# Minibinder design review: a DUF4280 domain-containing protein

The target is a DUF4280 domain-containing protein from Ferrimicrobium.

Target sequence: MASPPVVSEATCMCSFGLAPAVIQIPPVTGVTIEGRPAATIMNSMIDNIPTFDMCSTLSNPEVAAATAAKLGVMTPMPCVPVLSPWIPVSTTLIGGQPALVAGSTCLCAYGGVVEITFPGTTGVVL

Starting binder sequence: SMERRYLRELERNVAGMSPDEGGKFLFEQFRRNGQADMIRAIQAVAKKNPEIGAKFEEHYRKAKQ

A model of the two together, with the target as the first chain:
Amino acid sequence: MASPPVVSEATCMCSFGLAPAVIQIPPVTGVTIEGRPAATIMNSMIDNIPTFDMCSTLSNPEVAAATAAKLGVMTPMPCVPVLSPWIPVSTTLIGGQPALVAGSTCLCAYGGVVEITFPGTTGVVL
Amino acid sequence: SMERRYLRELERNVAGMSPDEGGKFLFEQFRRNGQADMIRAIQAVAKKNPEIGAKFEEHYRKAKQ
């Protein structure tokens, strides 16, 4: 099934995050779609997705420590995502890496699932 | 930019609201328009108004269930 490609200014959310995030793609490959740099599965670094504001899982050691200090009351802490590369969906390559498309997910080291919510394109599918 | 236009609109609307009302209002704006410029405008309002920001986060968390 063909899906819309993800470009810079796309949006995503983490299952344990307390706010959505905007994805920033540097123009290093030279490939643009609808006037914005195109994303690949390798665009899951802190420079691409800096935070989902706060994290709410006990698998995050800062959340675990803060929650323990509050006697078990869930106490979210600042999100610093530690993300794997996106799971490939499209076979289209951009700069030698699979293109990132709508419906793609990746995982945070603390167990969060990150999903694309708006890919940033409307008139193209891959 | 659309972000600055959204920010001005959001600031005007929340100026007379309680934190509960403002947080709900921001969440409704996010639900209607979850694109980057709106998200950044909401974040800017939340940064300037931490109690409203906290109420936005409450609505966001509840909606994910």

All structures and outcomes here are computed predictions, untested by experiment.

## The binder's loop and helix 3

The first variant carries Q35F, in the loop before helix 3, and scores below the starting design, which remains the reference. Neither design is placed reliably on the target, so contacts cannot explain the difference.

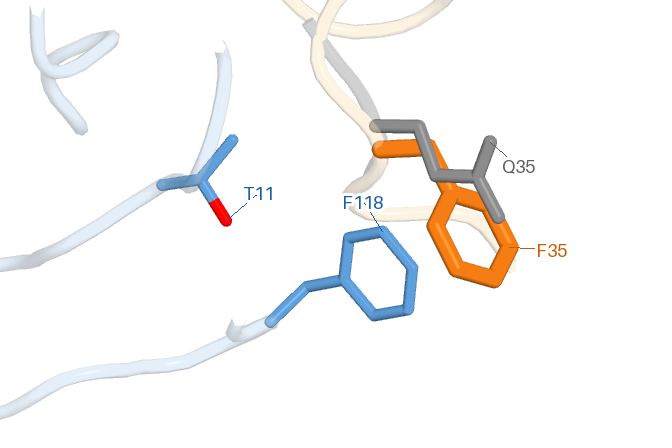
Q35F with target T11 and F118; in the close-ups, the old side chain is gray, the new one orange and target residues blue. The close-ups each come from a single predicted structure, whose polar contacts are dashed; the description keeps to bonds found in a majority of the models.

I39W, in helix 3, also comes out behind in the prediction. The binding mode is as uncertain with the bulky tryptophan as with isoleucine, leaving no contacts to compare.

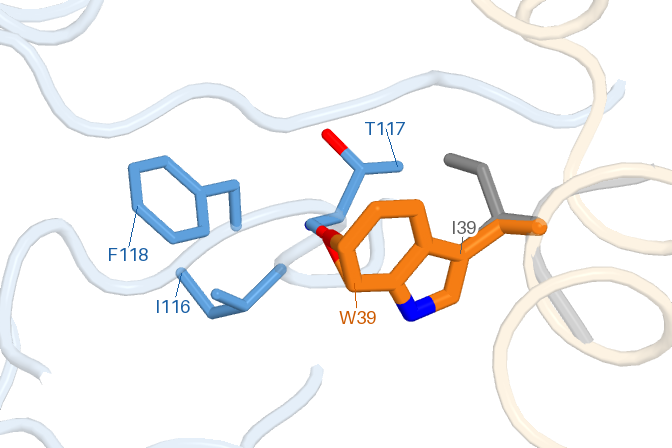
I39W with target I116, T117 and F118, the old binder superimposed on the new pose.

I39V scores far above the starting design. The binder now has a well-defined placement, with V39 nestled against target T11, P20, A21 and V22. Valine keeps isoleucine's branched, nonpolar character with one carbon fewer, which probably lets the helix settle close to the target. This variant becomes the reference.

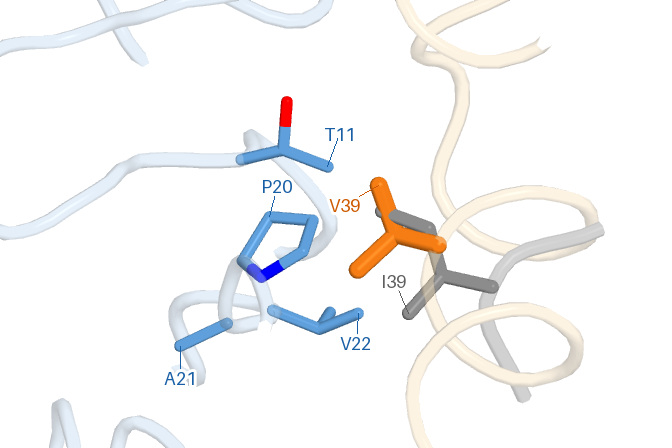
I39V with target T11, P20, A21 and V22.

With V39L, predicted affinity is far lower. Valine's fit against target T11, P20, A21 and V22 gives way to an uncertain placement. Isoleucine, leucine and tryptophan are all hydrophobic and all larger than valine, which suggests that space is the constraint here. V39 stays.

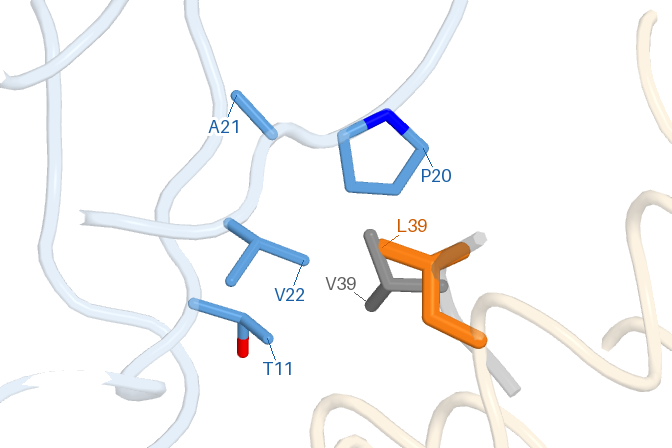
V39L with target T11, P20, A21 and V22.

## The end of helix 4

K64S, near the binder's C-terminus, is predicted to diminish binding sharply. Lysine lies against target E115 and forms a salt bridge with it, whereas serine hardly reaches that residue. Losing both length and positive charge is the likely cost.

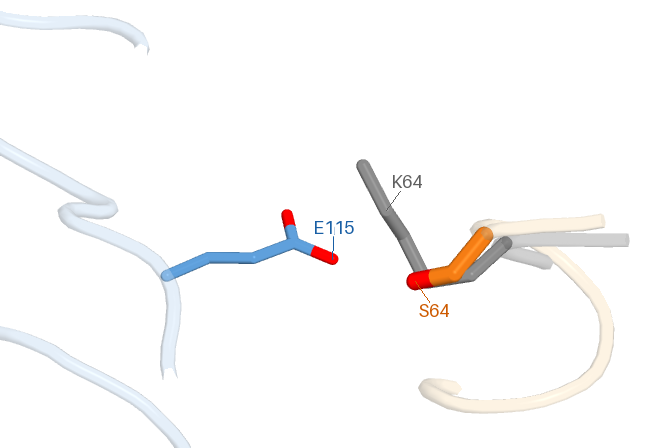
K64S with target E115.

One turn earlier in the helix, Y60V comes out far behind the reference. Tyrosine rests on target M13 and hydrogen-bonds to target E115; with valine, the model finds no dependable arrangement for the complex. A short nonpolar side chain presumably replaces neither the ring's broad surface nor its hydroxyl. The reference keeps Y60 and K64.

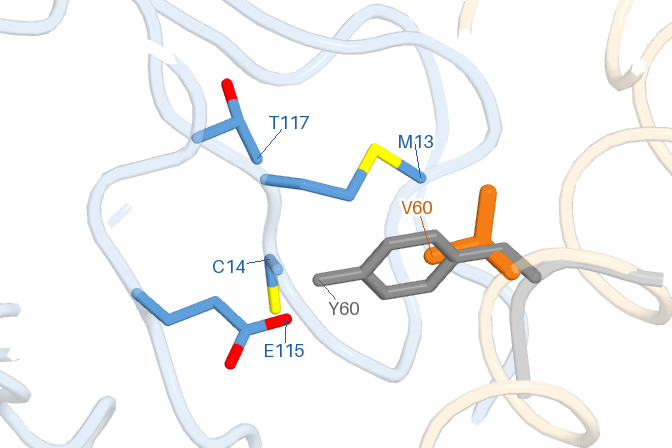
Y60V with target M13, C14, E115 and T117, the variant superimposed on the earlier design's pose.

## The junction of helices 2 and 3

A36P, at the start of helix 3, makes the design far less likely to bind, by the model. Alanine sits against target E9 and V22, while the proline variant has no settled position. Proline's ring may crowd this close contact or restrict the backbone where it leaves the loop.

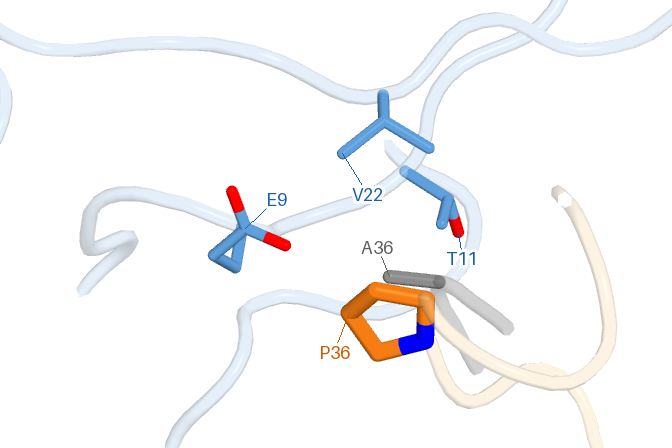
A36P with target E9, T11 and V22.

Q35F, now tested with V39 in place, scores far below the reference. Glutamine only grazes target T11 and F118, yet replacing it leaves the whole binding mode uncertain. Such light contacts do not explain the size of the drop, but phenylalanine is disfavored in both backgrounds.

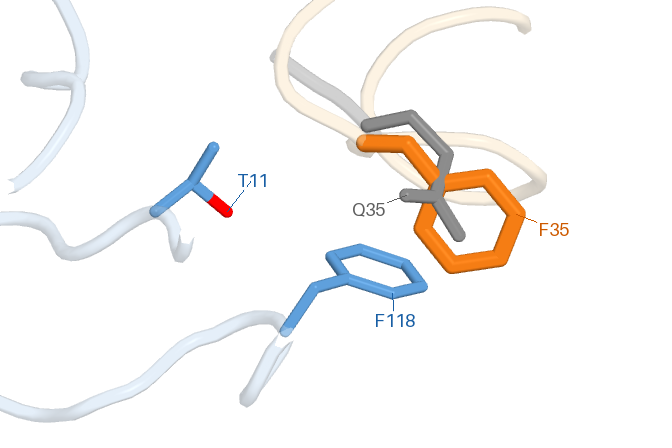
Q35F with target T11 and F118.

Predicted affinity is much lower with F30S, in helix 2. The phenylalanine ring lies against target P20 and T117, and the serine variant cannot be placed with confidence. Aromatic rings pair well with proline, and a small polar side chain probably leaves that surface uncovered.

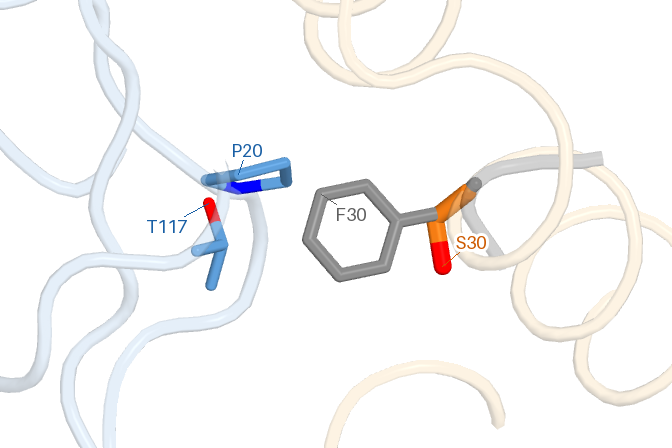
F30S with target P20 and T117, the variant superimposed on the earlier design's pose.

F30Y comes out behind the reference too, though less severely. Tyrosine keeps the contact with target P20 but loses T117, and the binder shifts. Its V39 leaves target T11 and A21, and its I42 leaves target P20. Binder Y60 gains a contact with target L18, but binder D37 and E57 move near like charges on the target, E9 and D53 respectively. The site seems to suit an aromatic ring without an added hydroxyl. I39V remains the only mutation carried forward at this point.

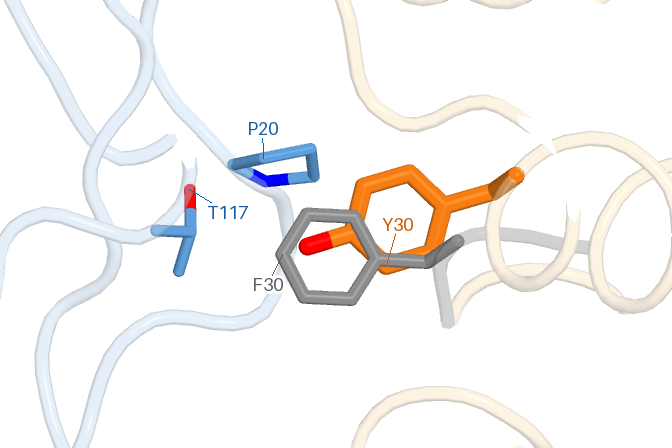
F30Y with target P20 and T117.

## Helix 4 and the target's S15–P20 loop

E57K is predicted to boost binding greatly. Glutamate lies against target F16, G17 and L18; lysine keeps the F16 and L18 contacts and adds a hydrogen bond to target S56. Its long hydrocarbon stem suits those nonpolar neighbors while presenting a hydrogen-bond donor at the tip. The charge reversal may also help at a site that includes acidic target residues such as D53, although no new salt bridge appears. This variant becomes the reference.

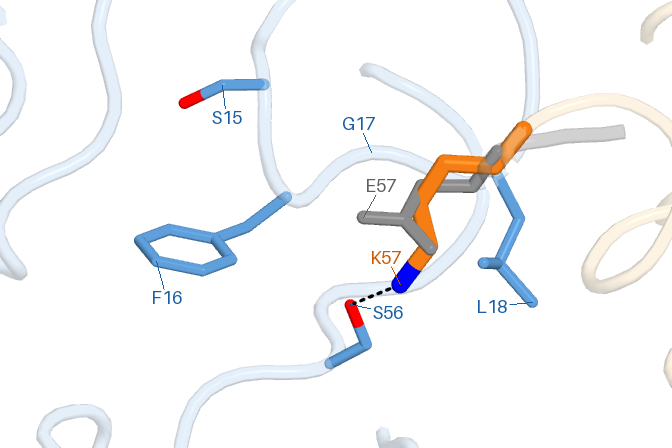
E57K with target S15, F16, G17, L18 and S56.

Y60M scores far below this new reference. Tyrosine contacts target M13 and T117 and hydrogen-bonds to E115, whereas methionine retains only M13 and picks up P20. The binder shifts, separating its V39, R40 and F56 from target A21, V22 and M13 respectively, and bringing its D37 near target E9. A salt bridge from binder K57 to target D53 and a contact from binder R61 to target L18 appear but evidently do not compensate. Together with Y60V, this points to a need for tyrosine's ring, its hydroxyl or both.

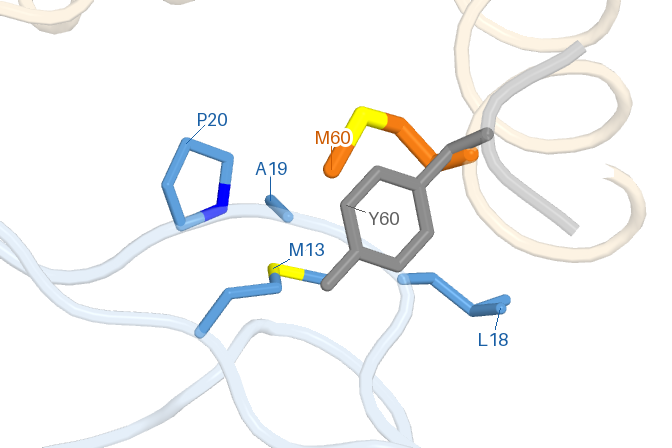
Y60M with target M13, L18, A19 and P20, the old binder superimposed on the new pose.

R61E comes out ahead in the prediction. Both side chains merely brush target S15, so direct contacts do not explain the gain. Nearby, binder K57 trades its contact with target F16 for one with M13 and gains a hydrogen bond to the backbone of target C14. Glutamate one helical turn away may help orient this lysine, where arginine would repel it. There are apparent costs: binder D37 approaches target E9, binder F56 leaves target M13, and binder K64 loses its packing against target E115 while keeping the salt bridge. R61E joins I39V and E57K in the reference.

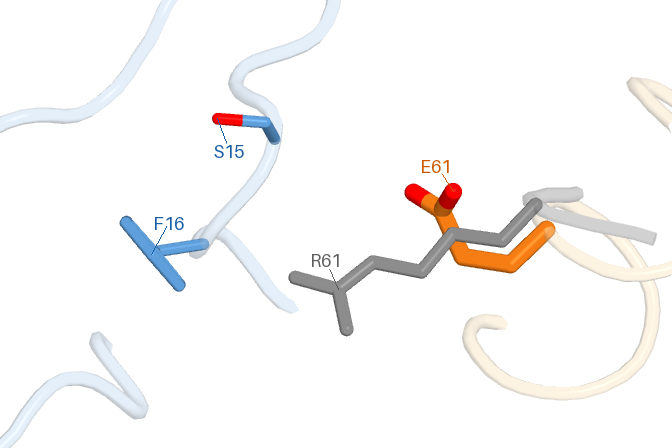
R61E with target S15 and F16.

With F56L, the design is much less likely to bind, by the model. Phenylalanine covers target A19 and P20, while leucine makes no lasting contact. The binder repositions, with its Y60 moving onto those two residues and its K64 onto target M13. Binder V39 loses target A21, binder K57 loses target M13, and binder Q43 loses its hydrogen bond to the backbone of target T51. The larger, flat ring appears to keep helices 3 and 4 aligned on the target, and F56 stays.

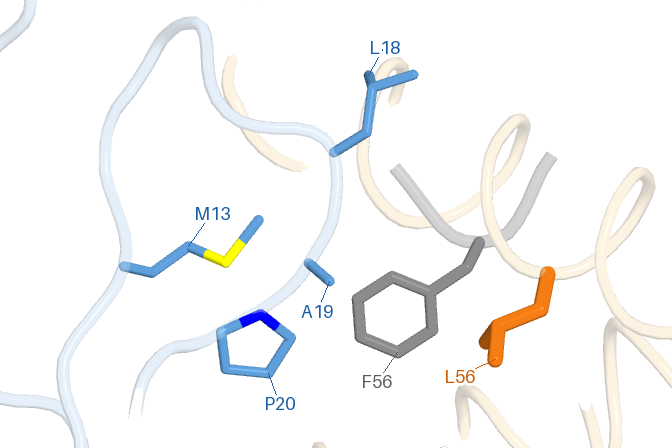
F56L with target M13, L18, A19 and P20.

K64L comes out far behind the reference. The salt bridge to target E115 disappears, and leucine finds no consistent partner. Since neither a small polar residue nor a larger nonpolar one substitutes for lysine, a positive charge on a long side chain is probably what matters. K64 is retained.

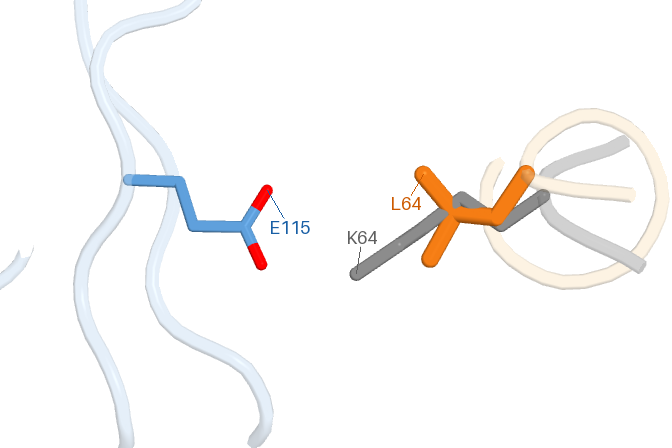
K64L with target E115.

## The start of helix 3

A36G is predicted to diminish binding greatly. Alanine's packing against target E9 and V22 is replaced by a hydrogen bond between the backbones of glycine and E9, and binder K57 loses its contact with target L18. Glycine removes the methyl group and may also loosen the helix. Alongside A36P, this suggests a preference for a small, helix-favoring side chain, and A36 stays.

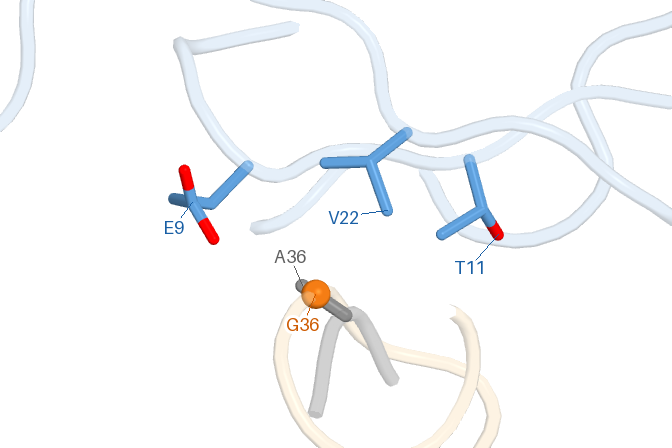
A36G with target E9, T11 and V22.

## The interface as a whole

The best design in the series combines I39V, E57K and R61E. It scores far above the starting design, and its interface is predicted with confidence.

Final binder sequence: SMERRYLRELERNVAGMSPDEGGKFLFEQFRRNGQADMVRAIQAVAKKNPEIGAKFKEHYEKAKQ

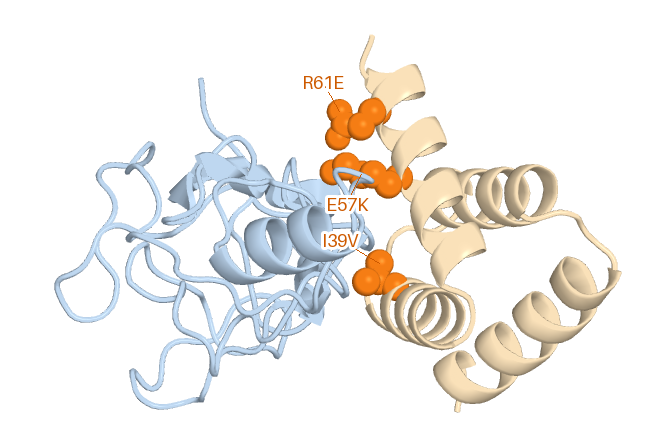
The final complex, with the target pale blue, the binder pale orange and the side chains changed by I39V, E57K and R61E as orange spheres.

The predictions favor a closely fitted nonpolar center around target P20. Binder V39 supplies a small branched side chain against target T11 and P20–V22, while binder F30 and F56 supply aromatic rings that share target P20 and extend to T117 and A19 respectively. Binder A36 adds a compact contact with target E9 and V22.

Around that center, they favor long side chains that donate hydrogen bonds or carry positive charge. Binder Y60 and K64 both engage target E115, and binder K57 lies along target M13 and L18 while bonding to the backbone of target C14, S15 and G17. Glutamate is preferred to arginine at binder position 61, probably for an indirect reason. Binder R40 forms a salt bridge with target E9, and binder Q43 bonds to the backbone of target P20 and T51, although no variant tests either position.

On the binder, the predictions argue against side chains larger than valine at 39, phenylalanine at 35, and proline or glycine at 36. They also disfavor removing the aromatic ring at 30, 56 or 60, adding a hydroxyl to the ring at 30, keeping glutamate at 57, or giving up the positive charge at 64.